Tuning a minibinder against a DinB family protein

The target is a DinB family protein from Actinomycetota, possibly a single domain of it: MTISLELSLRHLAWSNQKFFALFKDMPDEVFGLRAAEGEWPVGKVLTHFAGSGEWYRYCLGGGRWSDLKPITSGSIALEYLPIMASLDGSLLENLSLPDEKLEIQGEDGIIHATRSLILSQAVMHSAEHKGQIAAIMKQHGLHLDLDALDVWSFVSQDKS

The starting design is a 73-residue minibinder: MSPKERYAEFIRYAIEQYQRLNKIDISADRIAALVFDPDFLRDYRDFLRRDFDGPFADPVAALREFLEEYFGQ

A model of the two together, with the target as the first chain:
């Protein structure tokens, strides 16, 4: 057995479910909080998060596109749980495929990237935006427990 | 399906999503024309470069926001 992205991608799928679920009971005003004037509010960062996942799936050869409603309430945030499950599951399916360089049509021409590059970006992008949202909320006196979503926590629960 | 055909499907999907979410009526003929309209695509590309840097920017979110500007005038 060699080191692979499996742990990271399984953690991504698990943590995304828990992260979006954290918003189920939050007041609608939370989704409008921002770090500064002109910066994206929490709800827009959450929607961007999911949209990025669908772009990574496109880059990997998938073509499914969801109806991504603006996240302005906890009930809409919960509608993203099955969307994220489908996205993260599709990323995991790539672990059985060769780590080949793909050619991806973008607006600025062909992008060249390996599967491992795209998958690694999906993991890092998710972590970046979770941290961004937590920082916005902390600035407004609200605590998100990201430590409960780390890889150590995942490994402890996955043994069940 | 070719990479360009897959990308055209993404553009078509985004316009169709926008019309459904906003309950506006954009004919199938107009949507097909926009998907290949060089002025429309140039304006989207410029919007994408303005707000979304790098080869892995999120075009799903960016295109939705662009369409709000394009059709919301």

The site spans helices, strands and loops. The target's helices supply H48, S52, W55 and Y58, the loop that follows offers W65 and backbone hydrogen-bonding groups, and another loop carries the acidic pair E107 and D108. The binder meets this surface with helices 1, 3 and 4 and the loop leading into helix 4.

Every structure and binding verdict here comes from computation rather than experiment. Mutations are always in the binder, and each mutant is compared with the parent, the best design at that point.

Should R45F go into the affinity-maturation round?

Result: No; it is predicted to undermine binding. In helix 3, the binder's R45 lies against target E107 and D108 and forms a salt bridge with E107. The mutant cannot be placed reliably on the target, perhaps because phenylalanine offers this acidic loop no countercharge.

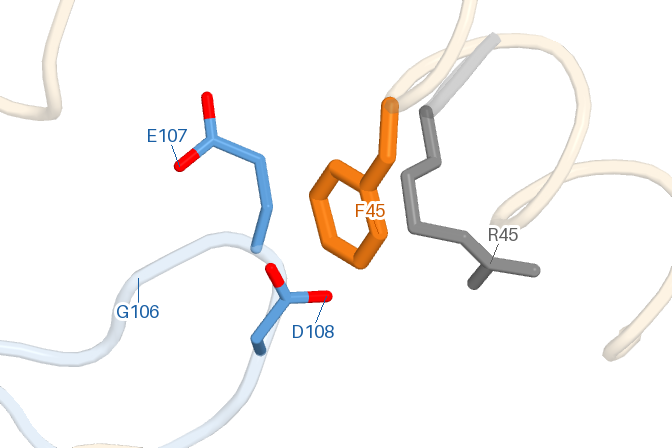
R45F beside target G106, E107 and D108, with the old side chain gray, the new one orange and target residues blue. The close-ups each come from a single predicted structure, whose polar contacts are dashed; a bond that most other predictions lack is treated as absent in the text.

Could D58N weaken the interaction with the target?

Result: Yes, weaker binding is predicted. The binder's loop residue D58 hydrogen-bonds to target H48 and S52. Asparagine is similar in size, yet no dependable complex emerges. Exchanging a charged oxygen for an amide group probably makes it a poorer acceptor for these partners.

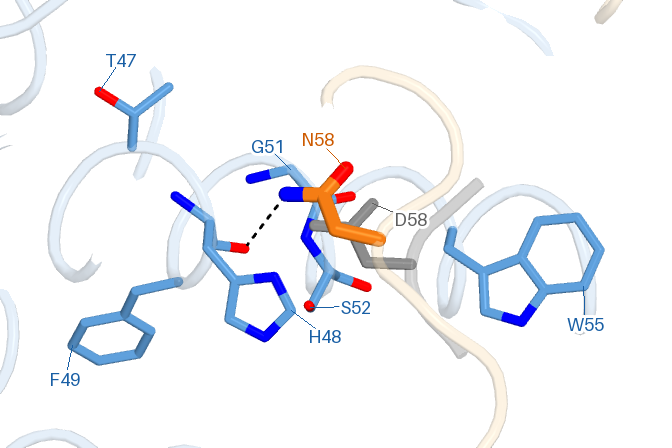
D58N with target H48, S52 and W55.

Does the binder bind the target better with A57D?

Result: Yes, it is predicted to bind better, and this mutant becomes the parent. The binder's loop residue A57 only grazes target W55, and the aspartate finds no consistent partner. Binder D58 also stops resting against target H48, and binder E65 loses its salt bridge to target K44. These contacts do not explain the gain.

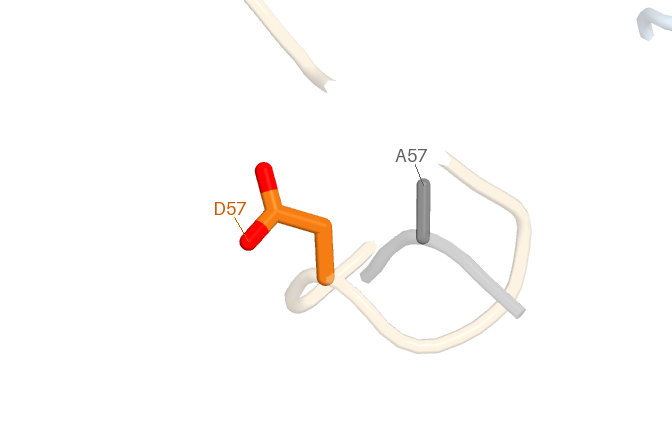
A57D, with the old binder laid onto the new pose and no target residue near enough to draw.

Is V60Q with R64E a neutral change as far as binding goes?

Result: No, the pair is predicted to be highly detrimental. In helix 4, the parent's V60 nestles against target H48, G51 and W55, while its R64 only skims the surface. The mutant has no convincing bound position. A longer, polar residue in valine's place or the charge reversal could be responsible.

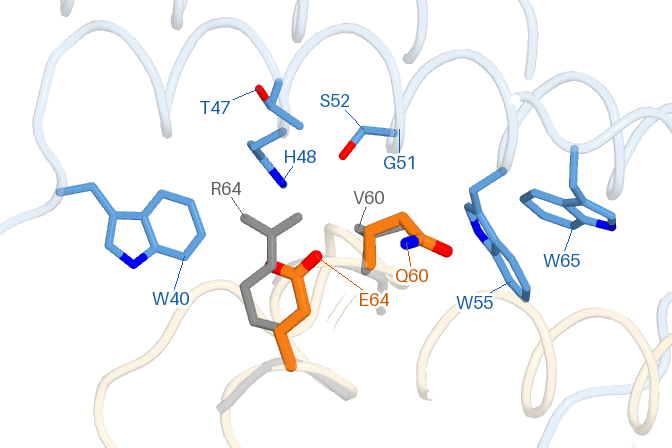
V60Q and R64E laid onto the parent's pose, near target W40, H48, G51 and W55.

Should R6Q and Y7F go forward together?

Result: No; they are predicted to undermine binding severely. In helix 1, binder R6 hydrogen-bonds to the backbone of target Y58 and G62. Binder Y7 lies along target Q105 to E107 and hydrogen-bonds to E107. Glutamine shortens the reach and phenylalanine removes a hydroxyl, so either may explain why no reliable complex is found.

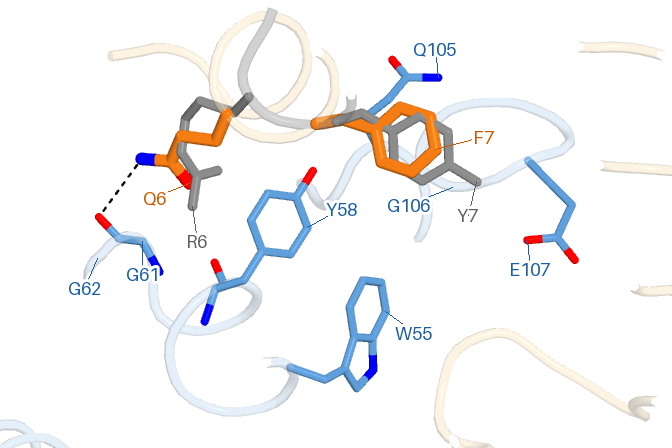
R6Q and Y7F with target Y58, G62, Q105 and E107.

Could A61S weaken the interaction?

Result: Yes, it is expected to. Binder A61, in helix 4, rests on target W40, whereas serine only brushes target T47 and H48. The binder shifts, and although its Q17 gains a hydrogen bond to the backbone of target S66, its Y7 loses those to target E107. A small nonpolar group may suit this spot better.

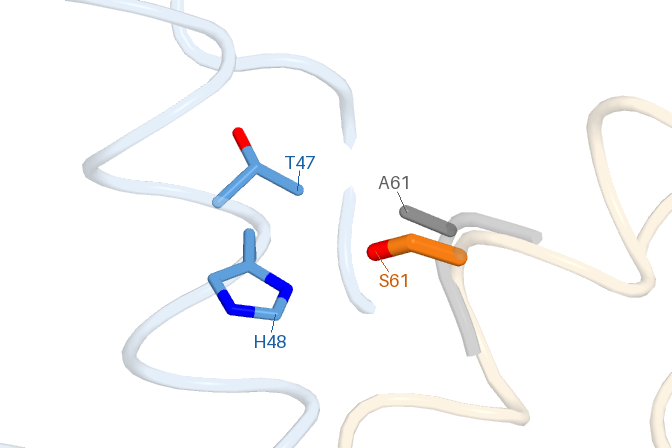
A61S near target T47 and H48, with the old binder laid onto the new pose.

Does the binder bind better with D58Q and P59F?

Result: No, predicted binding is far worse. The parent's D58 hydrogen-bonds to target H48 and S52, and its P59, at the start of helix 4, sits against target W55. The mutant's placement is uncertain. Lost charge and added bulk are both plausible causes, and the pair does not separate them.

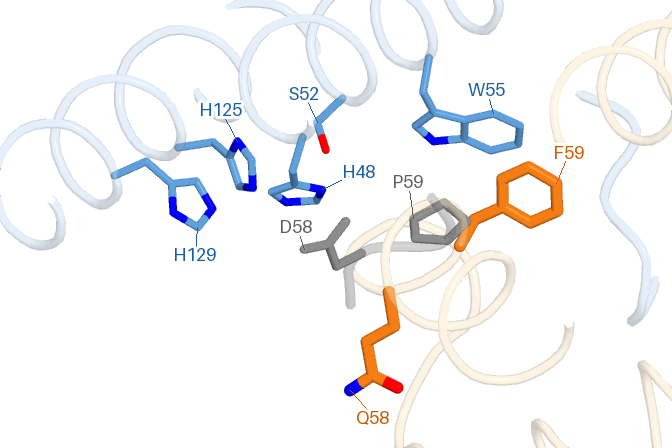
D58Q and P59F laid onto the parent's pose, near target H48, S52 and W55.

Is Y7H neutral for binding?

Result: No, it is computed to be very damaging. Histidine keeps a ring but is shorter than tyrosine, so it probably cannot both cover target Q105 and G106 and reproduce the hydrogen bonds to target E107. No trustworthy complex is available to check this.

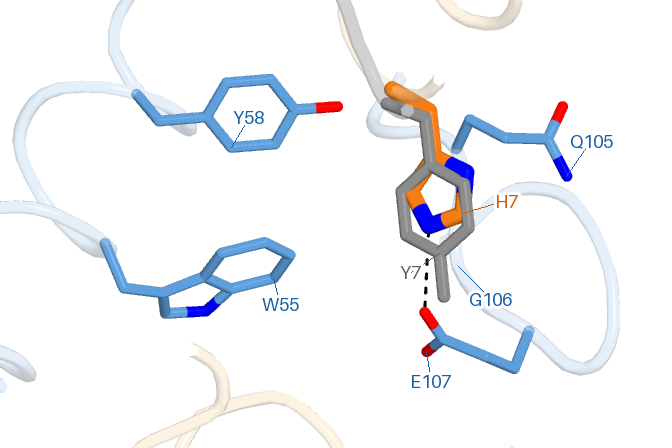
Y7H with target Q105, G106 and E107.

Should Y13Q go into the affinity-maturation round?

Result: No; modelled binding declines. Binder Y13, in helix 1, leans on target W65. Glutamine keeps that contact and adds hydrogen bonds to the backbone of target G63 and W65. However, the binder moves, and its L21 and L41 lose touch with target P70 and E107, respectively. The new bonds apparently do not repay the lost ring and altered fit.

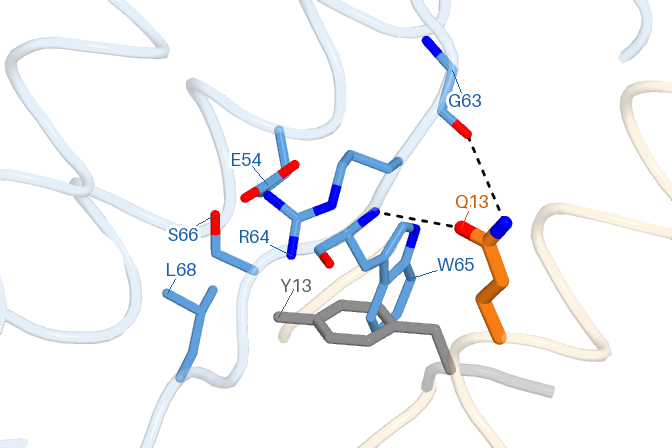
Y13Q with target G63, W65 and S66.

Could E9D with F56P weaken the interaction?

Result: Yes, a large loss is predicted, with no credible bound arrangement. Binder E9, in helix 1, hardly reaches target G63 and W65, while the binder's loop residue F56 lies against target I111, A113 and I118. Losing that nonpolar contact could matter, as could aspartate's poorer fit in a helix; neither mutation can be singled out.

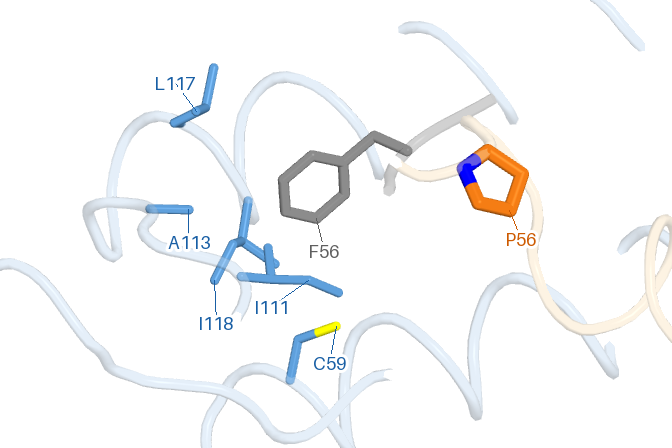
F56P laid onto the parent's pose, near target I111, A113 and I118.

Does the binder bind the target better with L48K?

Result: Yes, predicted binding is far better, and L48K joins A57D in the parent. In helix 3, leucine makes only glancing contact with target E107, whereas lysine lies against it and forms a salt bridge. Matching the loop's negative charge probably drives the gain. The binder also resettles: its P3 meets target I110, its Y7 and F10 meet target Y58, and its Y7 gives up some contact with target E107.

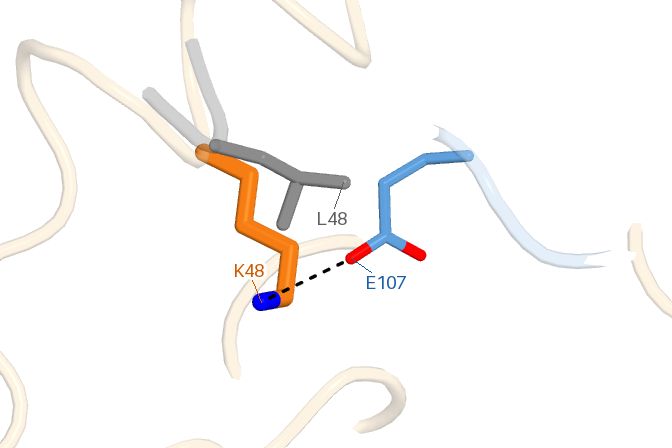
L48K beside target E107, with the old binder laid onto the new pose.

Is P55D with P59M a neutral change?

Result: No, it is predicted to be beneficial, and both mutations enter the parent. The binder's loop residue P55 touches target W40, while aspartate has no lasting partner. Binder M59 keeps proline's contact with target W55 and also reaches target G106. Nearby, binder F56 gains a hydrogen bond from its backbone to target W55 and packing against target W55 and Y56. Removing the prolines may let the loop settle more closely, but neither mutation earns the credit alone.

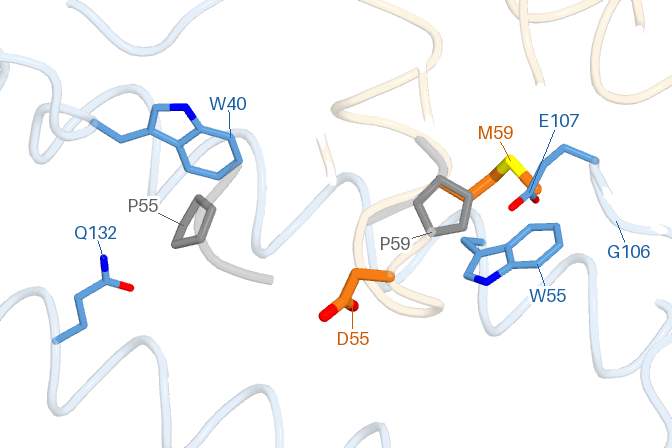
P55D and P59M with target W40, W55 and G106.

Should A14L be carried forward?

Result: No; it is expected to reduce binding. Binder A14, in helix 1, fits against target W65, but leucine holds no regular contact. Binder V60 also loses target W65, and binder A61 loses target H48. There may be too little room for a larger side chain beside the tryptophan.

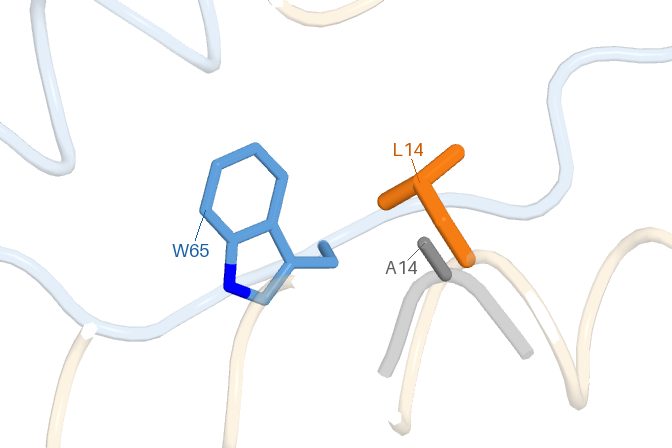
A14L beside target W65.

Could R64I weaken the interaction with the target?

Result: Yes, it is predicted to weaken it greatly. In this parent, binder R64 lies against target L68 and hydrogen-bonds to its backbone. Isoleucine keeps neither contact, and binder Q17 loses its bond to the backbone of target S66. Holding this loop seems to require a long side chain that donates hydrogen bonds.

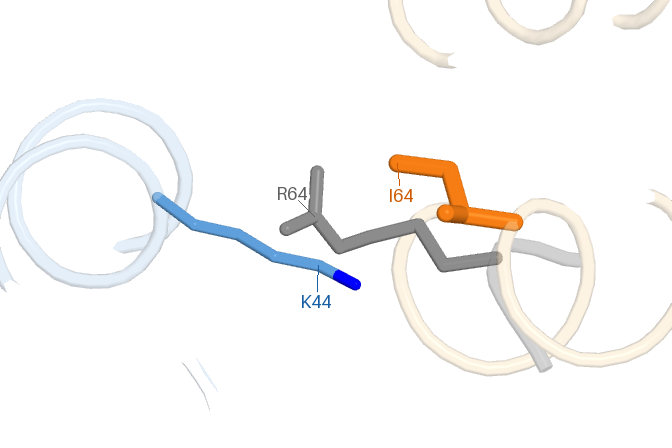
R64I near target K44, with the old binder laid onto the new pose.

Does the binder bind better with E65M?

Result: No, predicted binding is about the same, so the parent stays. Binder E65, in helix 4, forms a salt bridge with target K44, while methionine merely brushes target W40 and K44. The bridge may contribute little, or new hydrogen bonds from binder R6 and E9 to target Y58 may offset its loss.

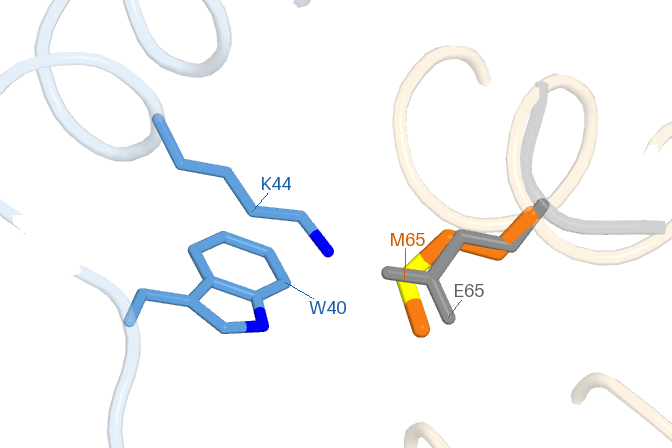
E65M with target W40 and K44.

Is Y7K neutral as far as binding goes?

Result: No, it is predicted to be strongly detrimental. Tyrosine covers target Q105 and G106, whereas lysine contacts target E107 without a salt bridge. The binder shifts, its R6 losing the bond to the backbone of target Y58 and its F10 leaving target W65. The tyrosine probably helps seat helix 1 in a way that a positive charge cannot.

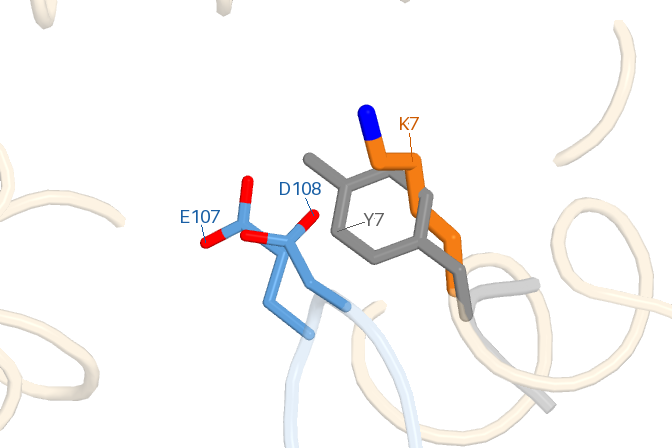
Y7K near target E107 and D108, with the old binder laid onto the new pose.

Should Q17D go into the affinity-maturation round?

Result: Optional; modelled binding is essentially unaffected, and the parent is kept. Binder Q17, in helix 1, hydrogen-bonds to the backbone of target S66 and L68. Aspartate gives up those bonds, touches target W65 and brings a like charge near target D67. Gains elsewhere, including hydrogen bonds to target Y58, may compensate.

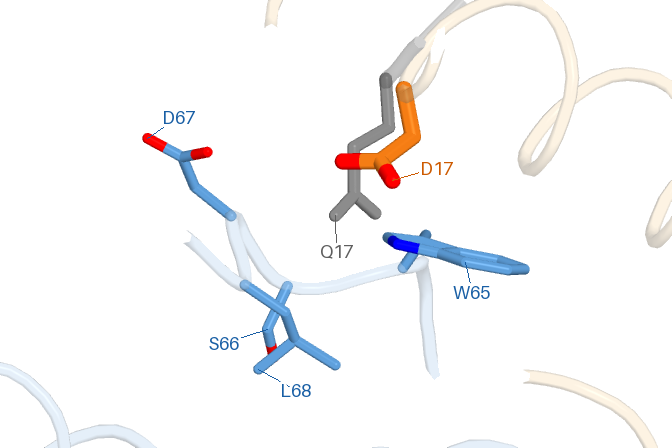
Q17D with target W65, S66, D67 and L68.

Could F56P on its own weaken the interaction?

Result: Unlikely; predicted binding stays similar, and the parent is unchanged. Proline loses the ring's contacts with target W55, Y56, C59, I111 and I118 but keeps the hydrogen bond from the binder's backbone to W55. That bond may matter more than the ring here. The earlier loss with E9D and F56P involves a different parent, so it still cannot be pinned on E9D.

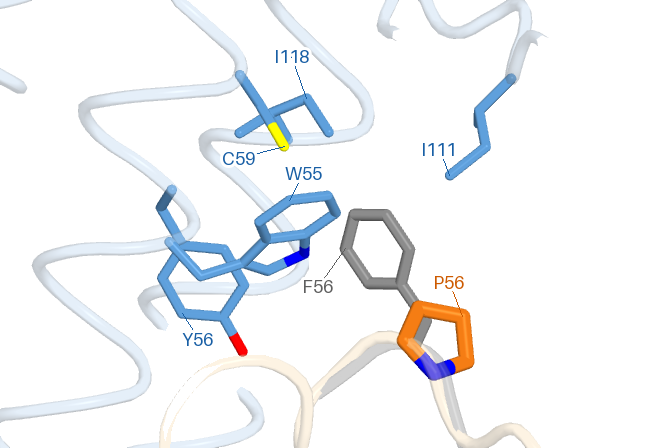
F56P with target W55, Y56, C59, I111 and I118.

The best design overall carries L48K, P55D, A57D and P59M, and is predicted to bind far better than the start, with a confidently modelled interface: MSPKERYAEFIRYAIEQYQRLNKIDISADRIAALVFDPDFLRDYRDFKRRDFDGDFDDMVAALREFLEEYFGQ

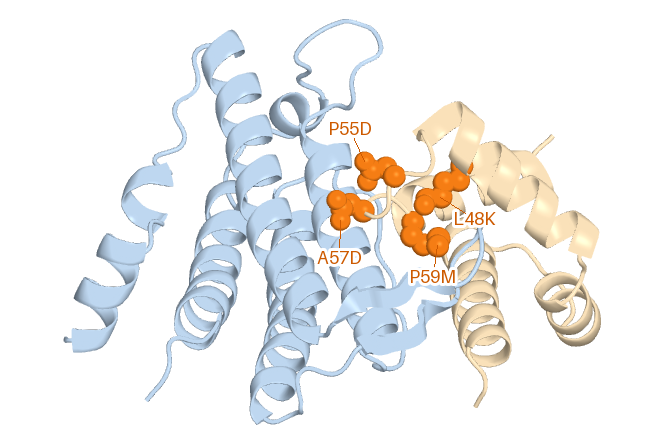
The final complex, with the target pale blue, the binder pale orange and side chains that differ from the start as orange spheres.

The predictions favor positive charge on binder helix 3, facing target E107 and D108: lysine at 48 and arginine at 45, alongside the untested R49. On binder helix 1, they favor tyrosine at 7 over histidine or lysine, with tyrosine at 13 and a small alanine at 14 against target W65. Arginines at binder positions 6 and 64 reach the target's backbone, though only 64 is tested alone.

Around the start of binder helix 4, the predictions favor aspartate at 57 and 58; in the final model, binder D57 hydrogen-bonds to target S52, Y56 and Q121. Nonpolar binder residues follow: methionine at 59, supported only together with D55, then compact valine at 60 and alanine at 61. Binder positions 17, 56 and 65 each tolerate the replacement tried in the final parent.

The changes to avoid, by these predictions, are removing the binder's charge at 45 or 58, giving up its tyrosines at 7 and 13, adding bulk at 14, making 61 polar, and trading arginine at 64 for a short nonpolar side chain.